# Shaping a helical minibinder against a DUF4468 protein

The target was a DUF4468 domain-containing protein from Bacteroidota, and the sequence used may represent one domain of it.

Target sequence: MTKVSLLVFLFIVPYLSYSQDFIEKVDGEETFFEYIATFDSSMTQSKLFSMFQVNLMKTYKGTLIPSDIINEGEGRIFAKCKSKKLKYDNGIIKDGGFFGYNIHVITRDGKAKIVVNNIDYVAGEMIHMKSGTKFTSEQPDNWTKSALWNNQSKKEWAKMKDQFRNEINIILKELIKVDKTISDDF

Starting minibinder: SLDEIEDALKRSLHNYEIVSAAKYDYALATGRKGDAARVKATLQRVMPEYKKMFDIIDELKAQ

Computed backbone of the complex, before any changes:
């Protein structure tokens, strides 16, 4: 395989595998997720803005706090969110805690940008991990720095981050759904 | 209640895990690798017993 063919392969494989998935990015110590959705040209900014408001409310079933900010004039939606309970499994399934995060939707004619950022880990009560571990970290912050836990902690932290990645990618698919329009004929 | 029993059991396991980690670290820090291995083996033996108890609690809650 030529070096050019390898670079093209590496670039193409992620897109083929996760074409409707967020792209994970790092800025300094902060992880964020970004997706640019494209829509039919008939989907104006105003229509997309309304669609995303409905889809956010449906996806979070009213657990979202909509008062957190909606900039109507700019086609922007902002919401503060919590992930589902994370699974921690060291032989016993435990409450791993959750990730708090922000979601932003910026609408334009025929497209939208969705961003997940400000990811904040809140640890479960009966595990040895601390709240506040950065998503970029390969190891959790622990209450005790024990050699007994090192490999298990790292493994479960990676799994919990993957649980979050999977969750937000499922949410993305719900957010970008174009519902059947209710008929204007009545 | 079953929820109170479950909570007590979760706290018992959590405390056991913390004590095991302290014993393990002390054994390593003092060059006693055999003691460290025994602490780890004991924890590995105890974990399935806790799992059995949690499984029983889950079964009773499903009734």
């Amino acid at each position: 395989m030529t070096k050019v063919s390898l670079l093209v392969f590496l670039f193409i494989v992620p897109y083929l595998s996760y074409s409707q998935d967020f792209i994970e990015k790092v800025d300094g110590e902060e992880t964020f997720f970004e997706y640019i959705a494209t829509f039919d040209s008939s989907m104006t900014q105003s229509k997309l803005f309304s669609m995303f408001q409905v889809n956010l409310m449906k996806t979070y079933k009213g657990t979202l706090i909509p008062s957190d900010i909606i900039n109507e004039g700019e086609g922007r939606i902002f919401a503060k969110c919590k992930s589902k309970k994370l699974k921690y499994d060291n032989g016993i399934i435990k409450d791993g805690g959750f990730f708090g995060y922000n979601i932003h939707v910026i609408t334009r004619d025929g497209k939208a940008k969705i961003v997940v950022n400000n990811i904040d880990y809140v640890a479960g009560e009966m595990i040895h991990m601390k709240s506040g571990t950065k998503f970029t970290s390969e190891q959790p912050d622990n209450w005790t720095k024990s050699a007994l836990w090192n490999n298990q902690s790292k493994k479960e932290w990676a799994k919990m981050k993957d649980q979050f990645r999977n969750e937000i990618n499922i949410i993305l698919k719900e957010l970008i759904k174009v519902d059947k329009t209710i008929s204007d004929d009545f | 209640s079953l929820d109170e029993i479950e909570d007590a059991l979760k706290r018992s396991l959590h405390n056991y895990e913390i004590v095991s980690a302290a014993k393990y670290d002390y054994a390593l820090a003092t060059g006693r690798k055999g003691d460290a291995a025994r602490v780890k083996a004991t924890l590995q033996r105890v974990m399935p017993e806790y799992k059995k108890m949690f499984d029983i609690i889950d079964e009773l809650k499903a009734q």

The site consisted mostly of loops, in three stretches of the target: N90 to K94, which ends in a strand, E125 to H128, and W143 to W149. The 63-residue binder faced it with two helices. Below, residues numbered 90 or higher belong to the target, and all others to the binder.

Each design was made from the best design so far and compared with it. All structures and changes in binding were computed from modelled interfaces, and none was measured.

## Helix 1 and the tryptophan loop

The first design, L13R/A21S, ranked worse than the start. Binder L13 had rested on target I92, and A21 on W149, but the mutant could not be placed reliably. Both mutations put polar groups where nonpolar ones had met hydrophobic side chains, so either may have been responsible.

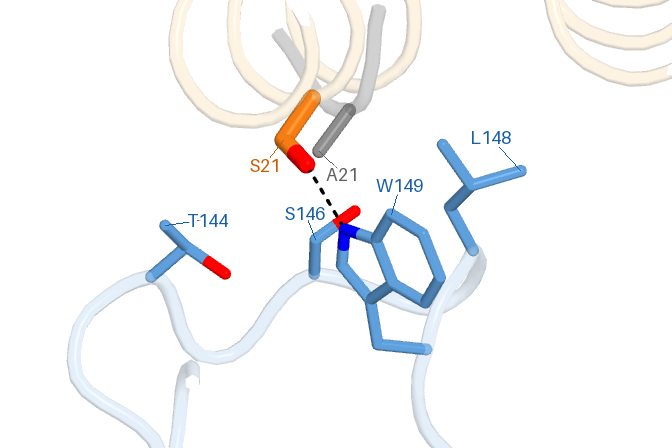
A21S beside target S146, L148 and W149, with the old side chain gray, the new one orange and target residues blue. In every panel, a dashed line is a polar contact in that particular model; some don't hold up in repeat predictions, and the text doesn't count them.

With I18T/A21G, computed binding went up. I18 had only grazed target W149, whereas T18 hydrogen-bonded to H128 and lay against W143. G21 exchanged alanine's contact with W149 for a backbone hydrogen bond to S146. Binder H14 also reached H128 and W143, although R11 lost its salt bridge to E125. Smaller side chains may have let the helix settle closer to the loops. Both mutations were carried forward.

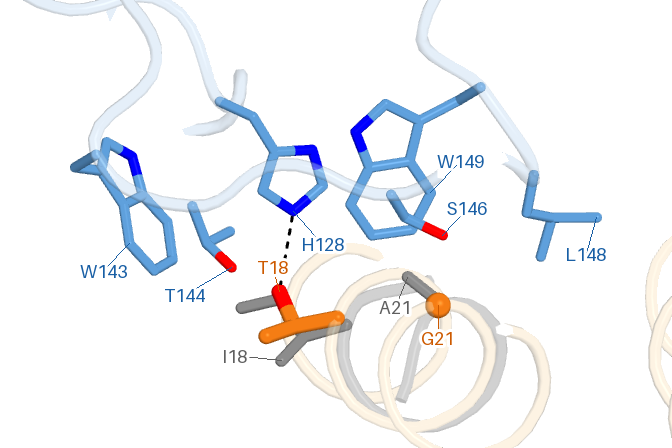
I18T/A21G among target H128, W143, S146 and W149.

## Contacts with target L148 and M126

K40F was predicted to be strongly deleterious. The lysine, on helix 2, had lain against target L148, and with phenylalanine no dependable binding mode emerged. Lysine offers a flexible hydrocarbon stem as well as a charge, and a rigid ring may have fitted this space poorly.

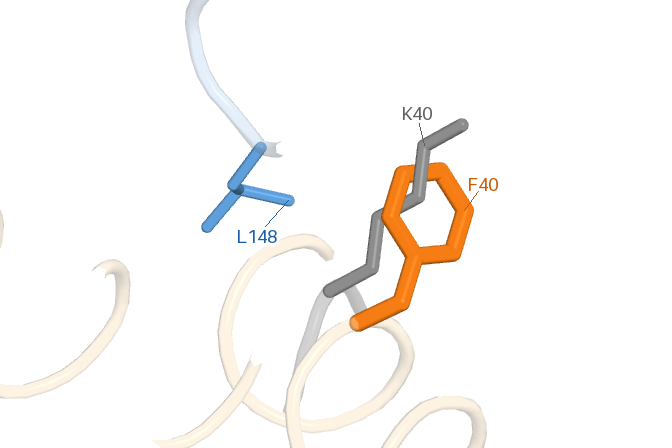
K40F next to target L148.

K10V/L28E ranked far worse. Binder K10 and L28 had only brushed target M126 and A147, respectively, yet the mutant had no convincing placement. Such slight contacts did not explain the loss.

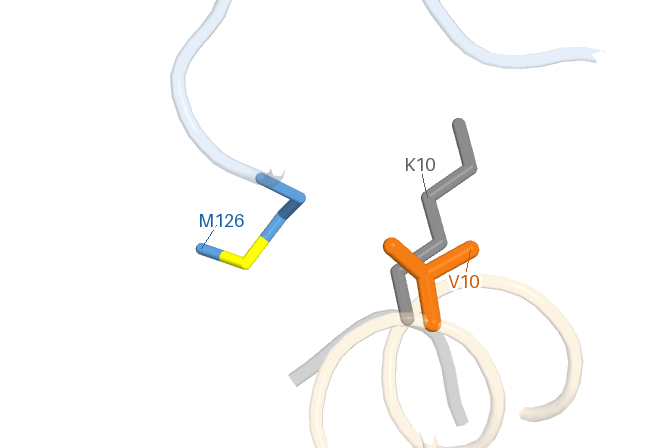
K10V next to target M126.

K10Y increased predicted affinity. Where lysine had scarcely reached target M126, tyrosine packed against both M126 and K94 and hydrogen-bonded to the backbone of I93. Its ring probably suited the long hydrocarbon portions of those side chains while holding a hydroxyl near the strand. Y10 joined T18 and G21 in the best design so far.

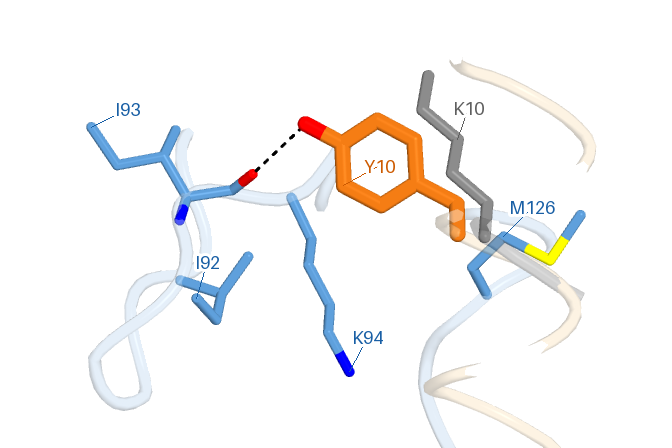
K10Y with target I92, I93, K94 and M126.

## Around target E125 and N90

D7E/R38K was predicted to be neutral. D7 had skimmed target M126, and the longer E7 brought its negative charge near that of E125, with no evident net penalty. Neither arginine nor lysine at binder position 38 touched the target consistently. The pair was not kept.

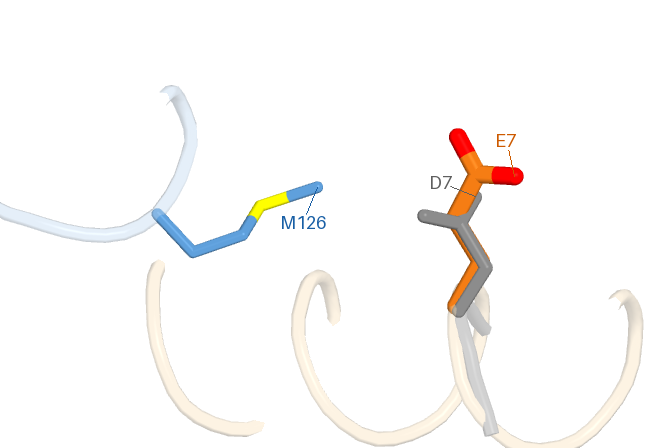
D7E near target M126.

D7E/M47K also left computed binding about the same and was set aside. E7 again approached target E125. Binder position 47 traded methionine's contact with I92 for lysine's packing and hydrogen bond at N90, the latter to its backbone. A polar contact may thus have compensated for a hydrophobic one.

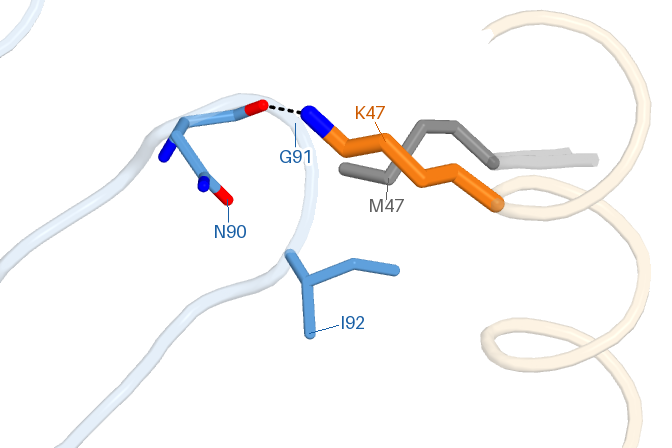
M47K beside target N90, G91 and I92.

R11Q/H14D ranked about level with the best design so far. Q11 retained little of arginine's contact with target M126. D14 still touched M126 but lacked histidine's hydrogen bond to that backbone and its contacts with I127, H128 and W143. Binder Y10, T18 and K51 also lost interactions, while E17 gained packing and a hydrogen bond at H128, perhaps offsetting the losses. Neither mutation was retained.

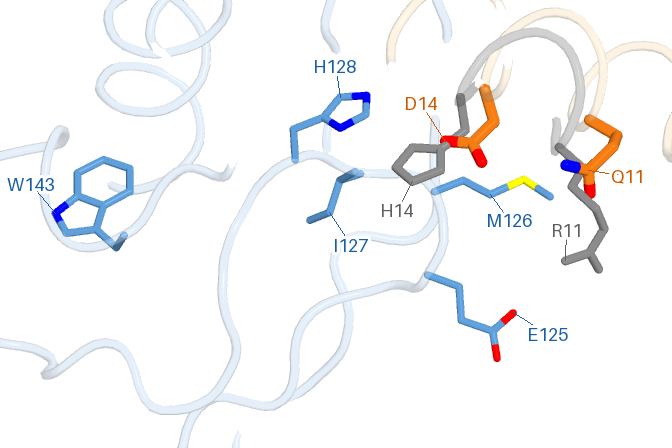
R11Q/H14D with target E125 to H128 and W143.

## The hydrophobic patches at target I92 and L148

Predicted affinity decreased sharply with K40Y/K51G. Y40 still met target L148, but G51 gave up most of lysine's contact with I92. On helix 1, Y10 lost its hold on I93 and K94, and R11 left M126, although E17 gained contacts with H128 and W149. These distant changes suggested that the whole binder had shifted, whether from the bulky ring or from glycine loosening helix 2.

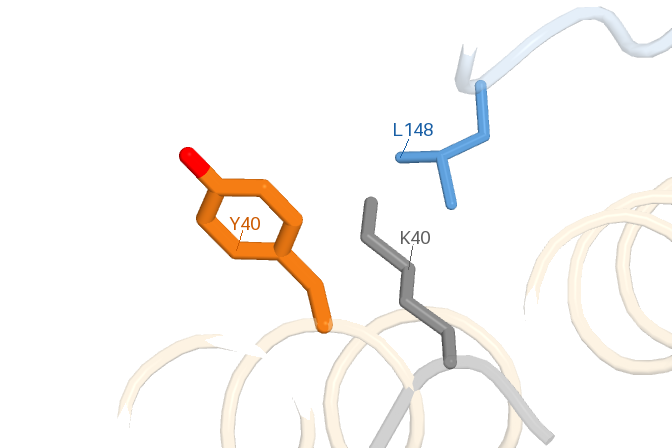
K40Y next to target L148.

L13F/K51L ranked far worse. Both original residues had pressed against target I92, and the mutant yielded no trustworthy complex. Since both replacements were hydrophobic, the shape of the side chains around I92 probably mattered as well as their nonpolar character.

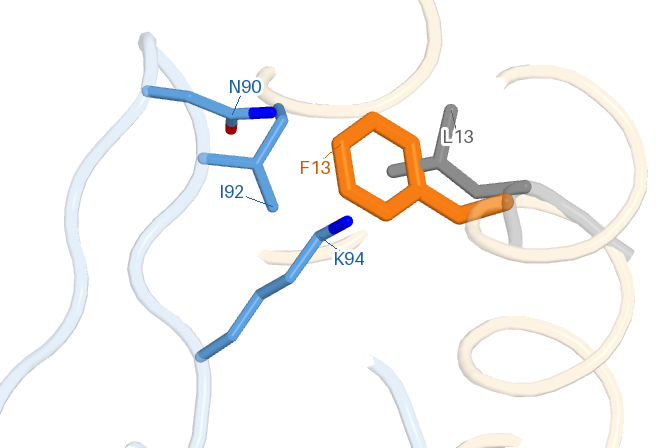
L13F laid onto the earlier design's pose, near target N90, I92 and K94.

For D25N/F54G, computed binding went down steeply. D25 had hydrogen-bonded to target S146 and the backbone of A147, while F54 had covered I92. The mutant's placement was uncertain. Asparagine generally accepts hydrogen bonds less strongly than aspartate, and glycine removed an entire ring, so either loss could have mattered.

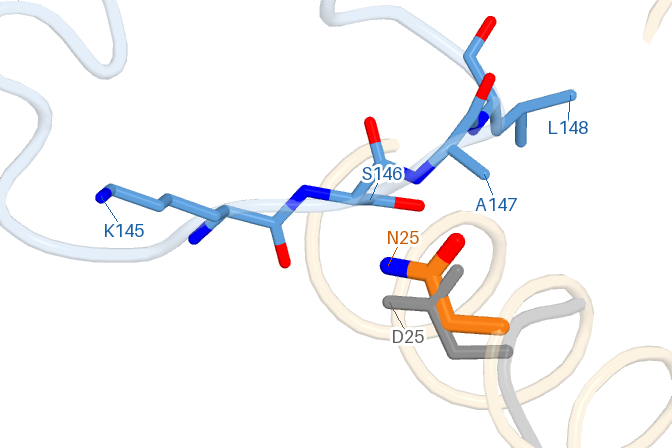
D25N laid onto the earlier design's pose, beside target K145 to L148.

## Helix 1 along target K94 and the M126 loop

H14Y/T18Q was predicted to be deleterious. Y14 stayed against target M126, I127 and H128, but lost the contact with W143 and the hydrogen bond to the M126 backbone. Q18 touched H128 without threonine's hydrogen bond, and K51 left I92. The larger side chains may have crowded this region, and new hydrogen bonds from E17 to H128 and W149 apparently did not compensate.

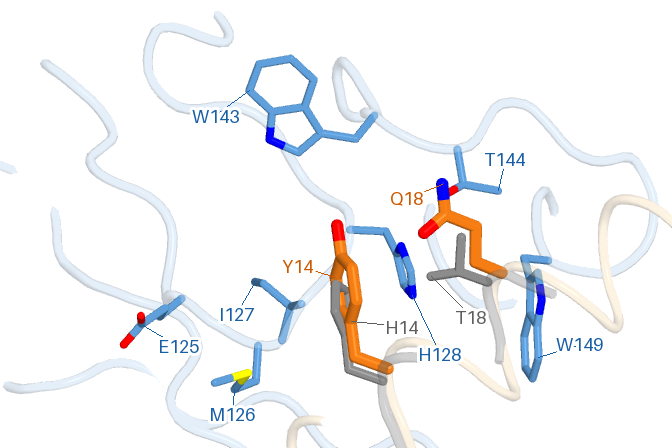
H14Y/T18Q among target M126, I127, H128, W143 and W149.

R11Y/H14R greatly decreased predicted affinity. Binder R11 and H14 had both leaned on target M126, with H14 extending across to W143. No reliable arrangement was found for the mutant. A long, charged arginine may have suited that largely nonpolar surface poorly, although its effect could not be separated from the tyrosine's.

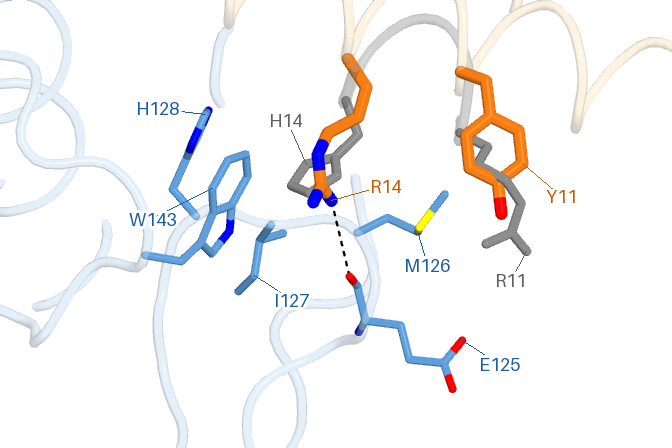
R11Y/H14R beside target E125 to H128 and W143.

Y10M/E17V ranked far worse. Y10 had hydrogen-bonded to the backbone of target I93, and E17 had formed a hydrogen bond with N90 and a salt bridge with K94. The new complex could not be modelled with confidence, but neither replacement side chain could supply those polar interactions, a plausible cause of the drop.

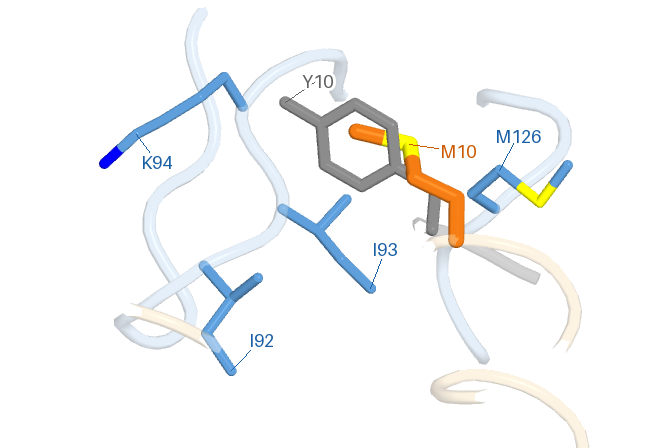
Y10M with target I92, I93, K94 and M126.

Computed binding went down with Y10F/G21A. F10 preserved the packing against target K94 and M126 but, lacking a hydroxyl, lost the bond to I93. A21 regained W149 at the expense of the backbone hydrogen bond to S146, and H14 parted from W143. The result suggested that the hydroxyl, the close approach allowed by glycine, or both had been useful.

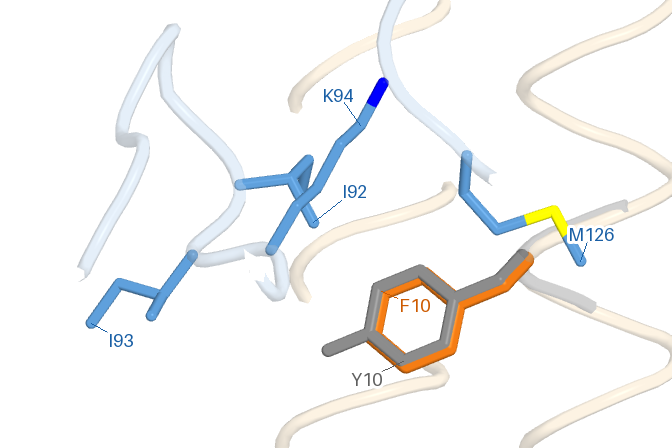
Y10F with target I92, I93, K94 and M126.

H14L/P48K was predicted to be beneficial. L14 maintained histidine's contacts with target M126, I127, H128 and W143 without the backbone hydrogen bond, and leucine may have matched that largely nonpolar surface better. Binder position 48 made no lasting target contact before or after, but removing a proline may have steadied helix 2. Neither mutation was tested alone, and both were kept.

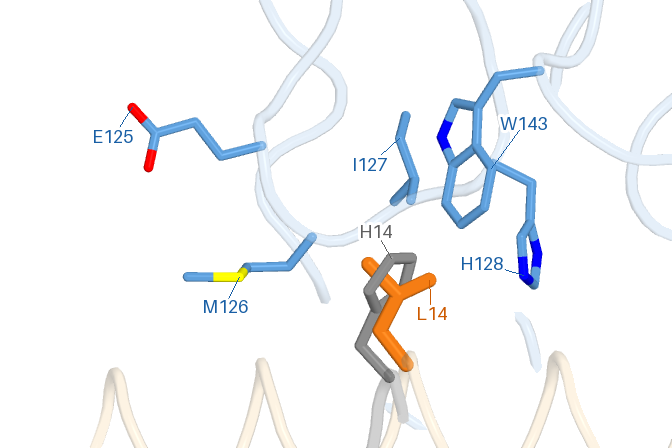
H14L among target M126, I127, H128 and W143.

## The whole interface

The best design overall carried K10Y/H14L/I18T/A21G/P48K. It ranked far better than the start, and its interface was predicted with confidence.

Final sequence: SLDEIEDALYRSLLNYETVSGAKYDYALATGRKGDAARVKATLQRVMKEYKKMFDIIDELKAQ

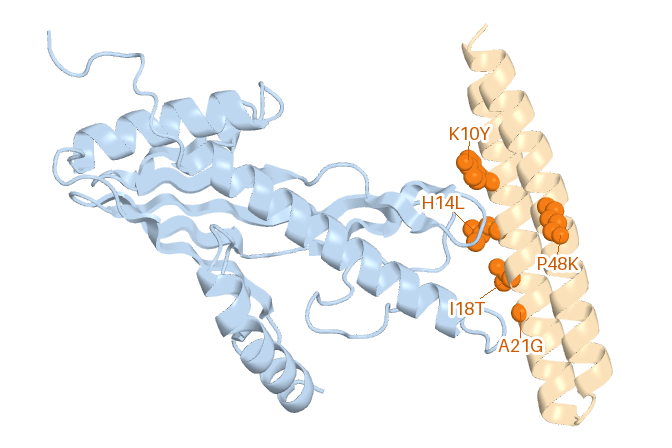
The final complex, with the target pale blue, the binder pale orange and side chains that differ from the start as orange spheres.

On binder helix 1, the predictions favored tyrosine at 10, spanning target K94 and M126 and bonding to I93, and leucine at 14 against the M126 loop and W143. They also favored small residues further along: threonine at 18 to bond with H128, and glycine at 21 to approach S146. The best design retained acidic side chains at 17, for N90 and K94, and at 25, for S146 and A147. Binder L13, K51 and F54 supplied hydrocarbon surface around target I92, as Y24, K40 and L43 did around L148. Helix 2 appeared to do well without proline at 48, and positions 7, 38 and 47 tolerated the changes tried.

The predictions disfavored aromatic rings at 40, arginine or tyrosine at 14, side chains at 21, reshaping of positions 13, 51 and 54, and loss of the polar contacts at 10, 17 and 25. Only K10Y and K40F were tested singly, so the other preferences remain inferences from paired mutations.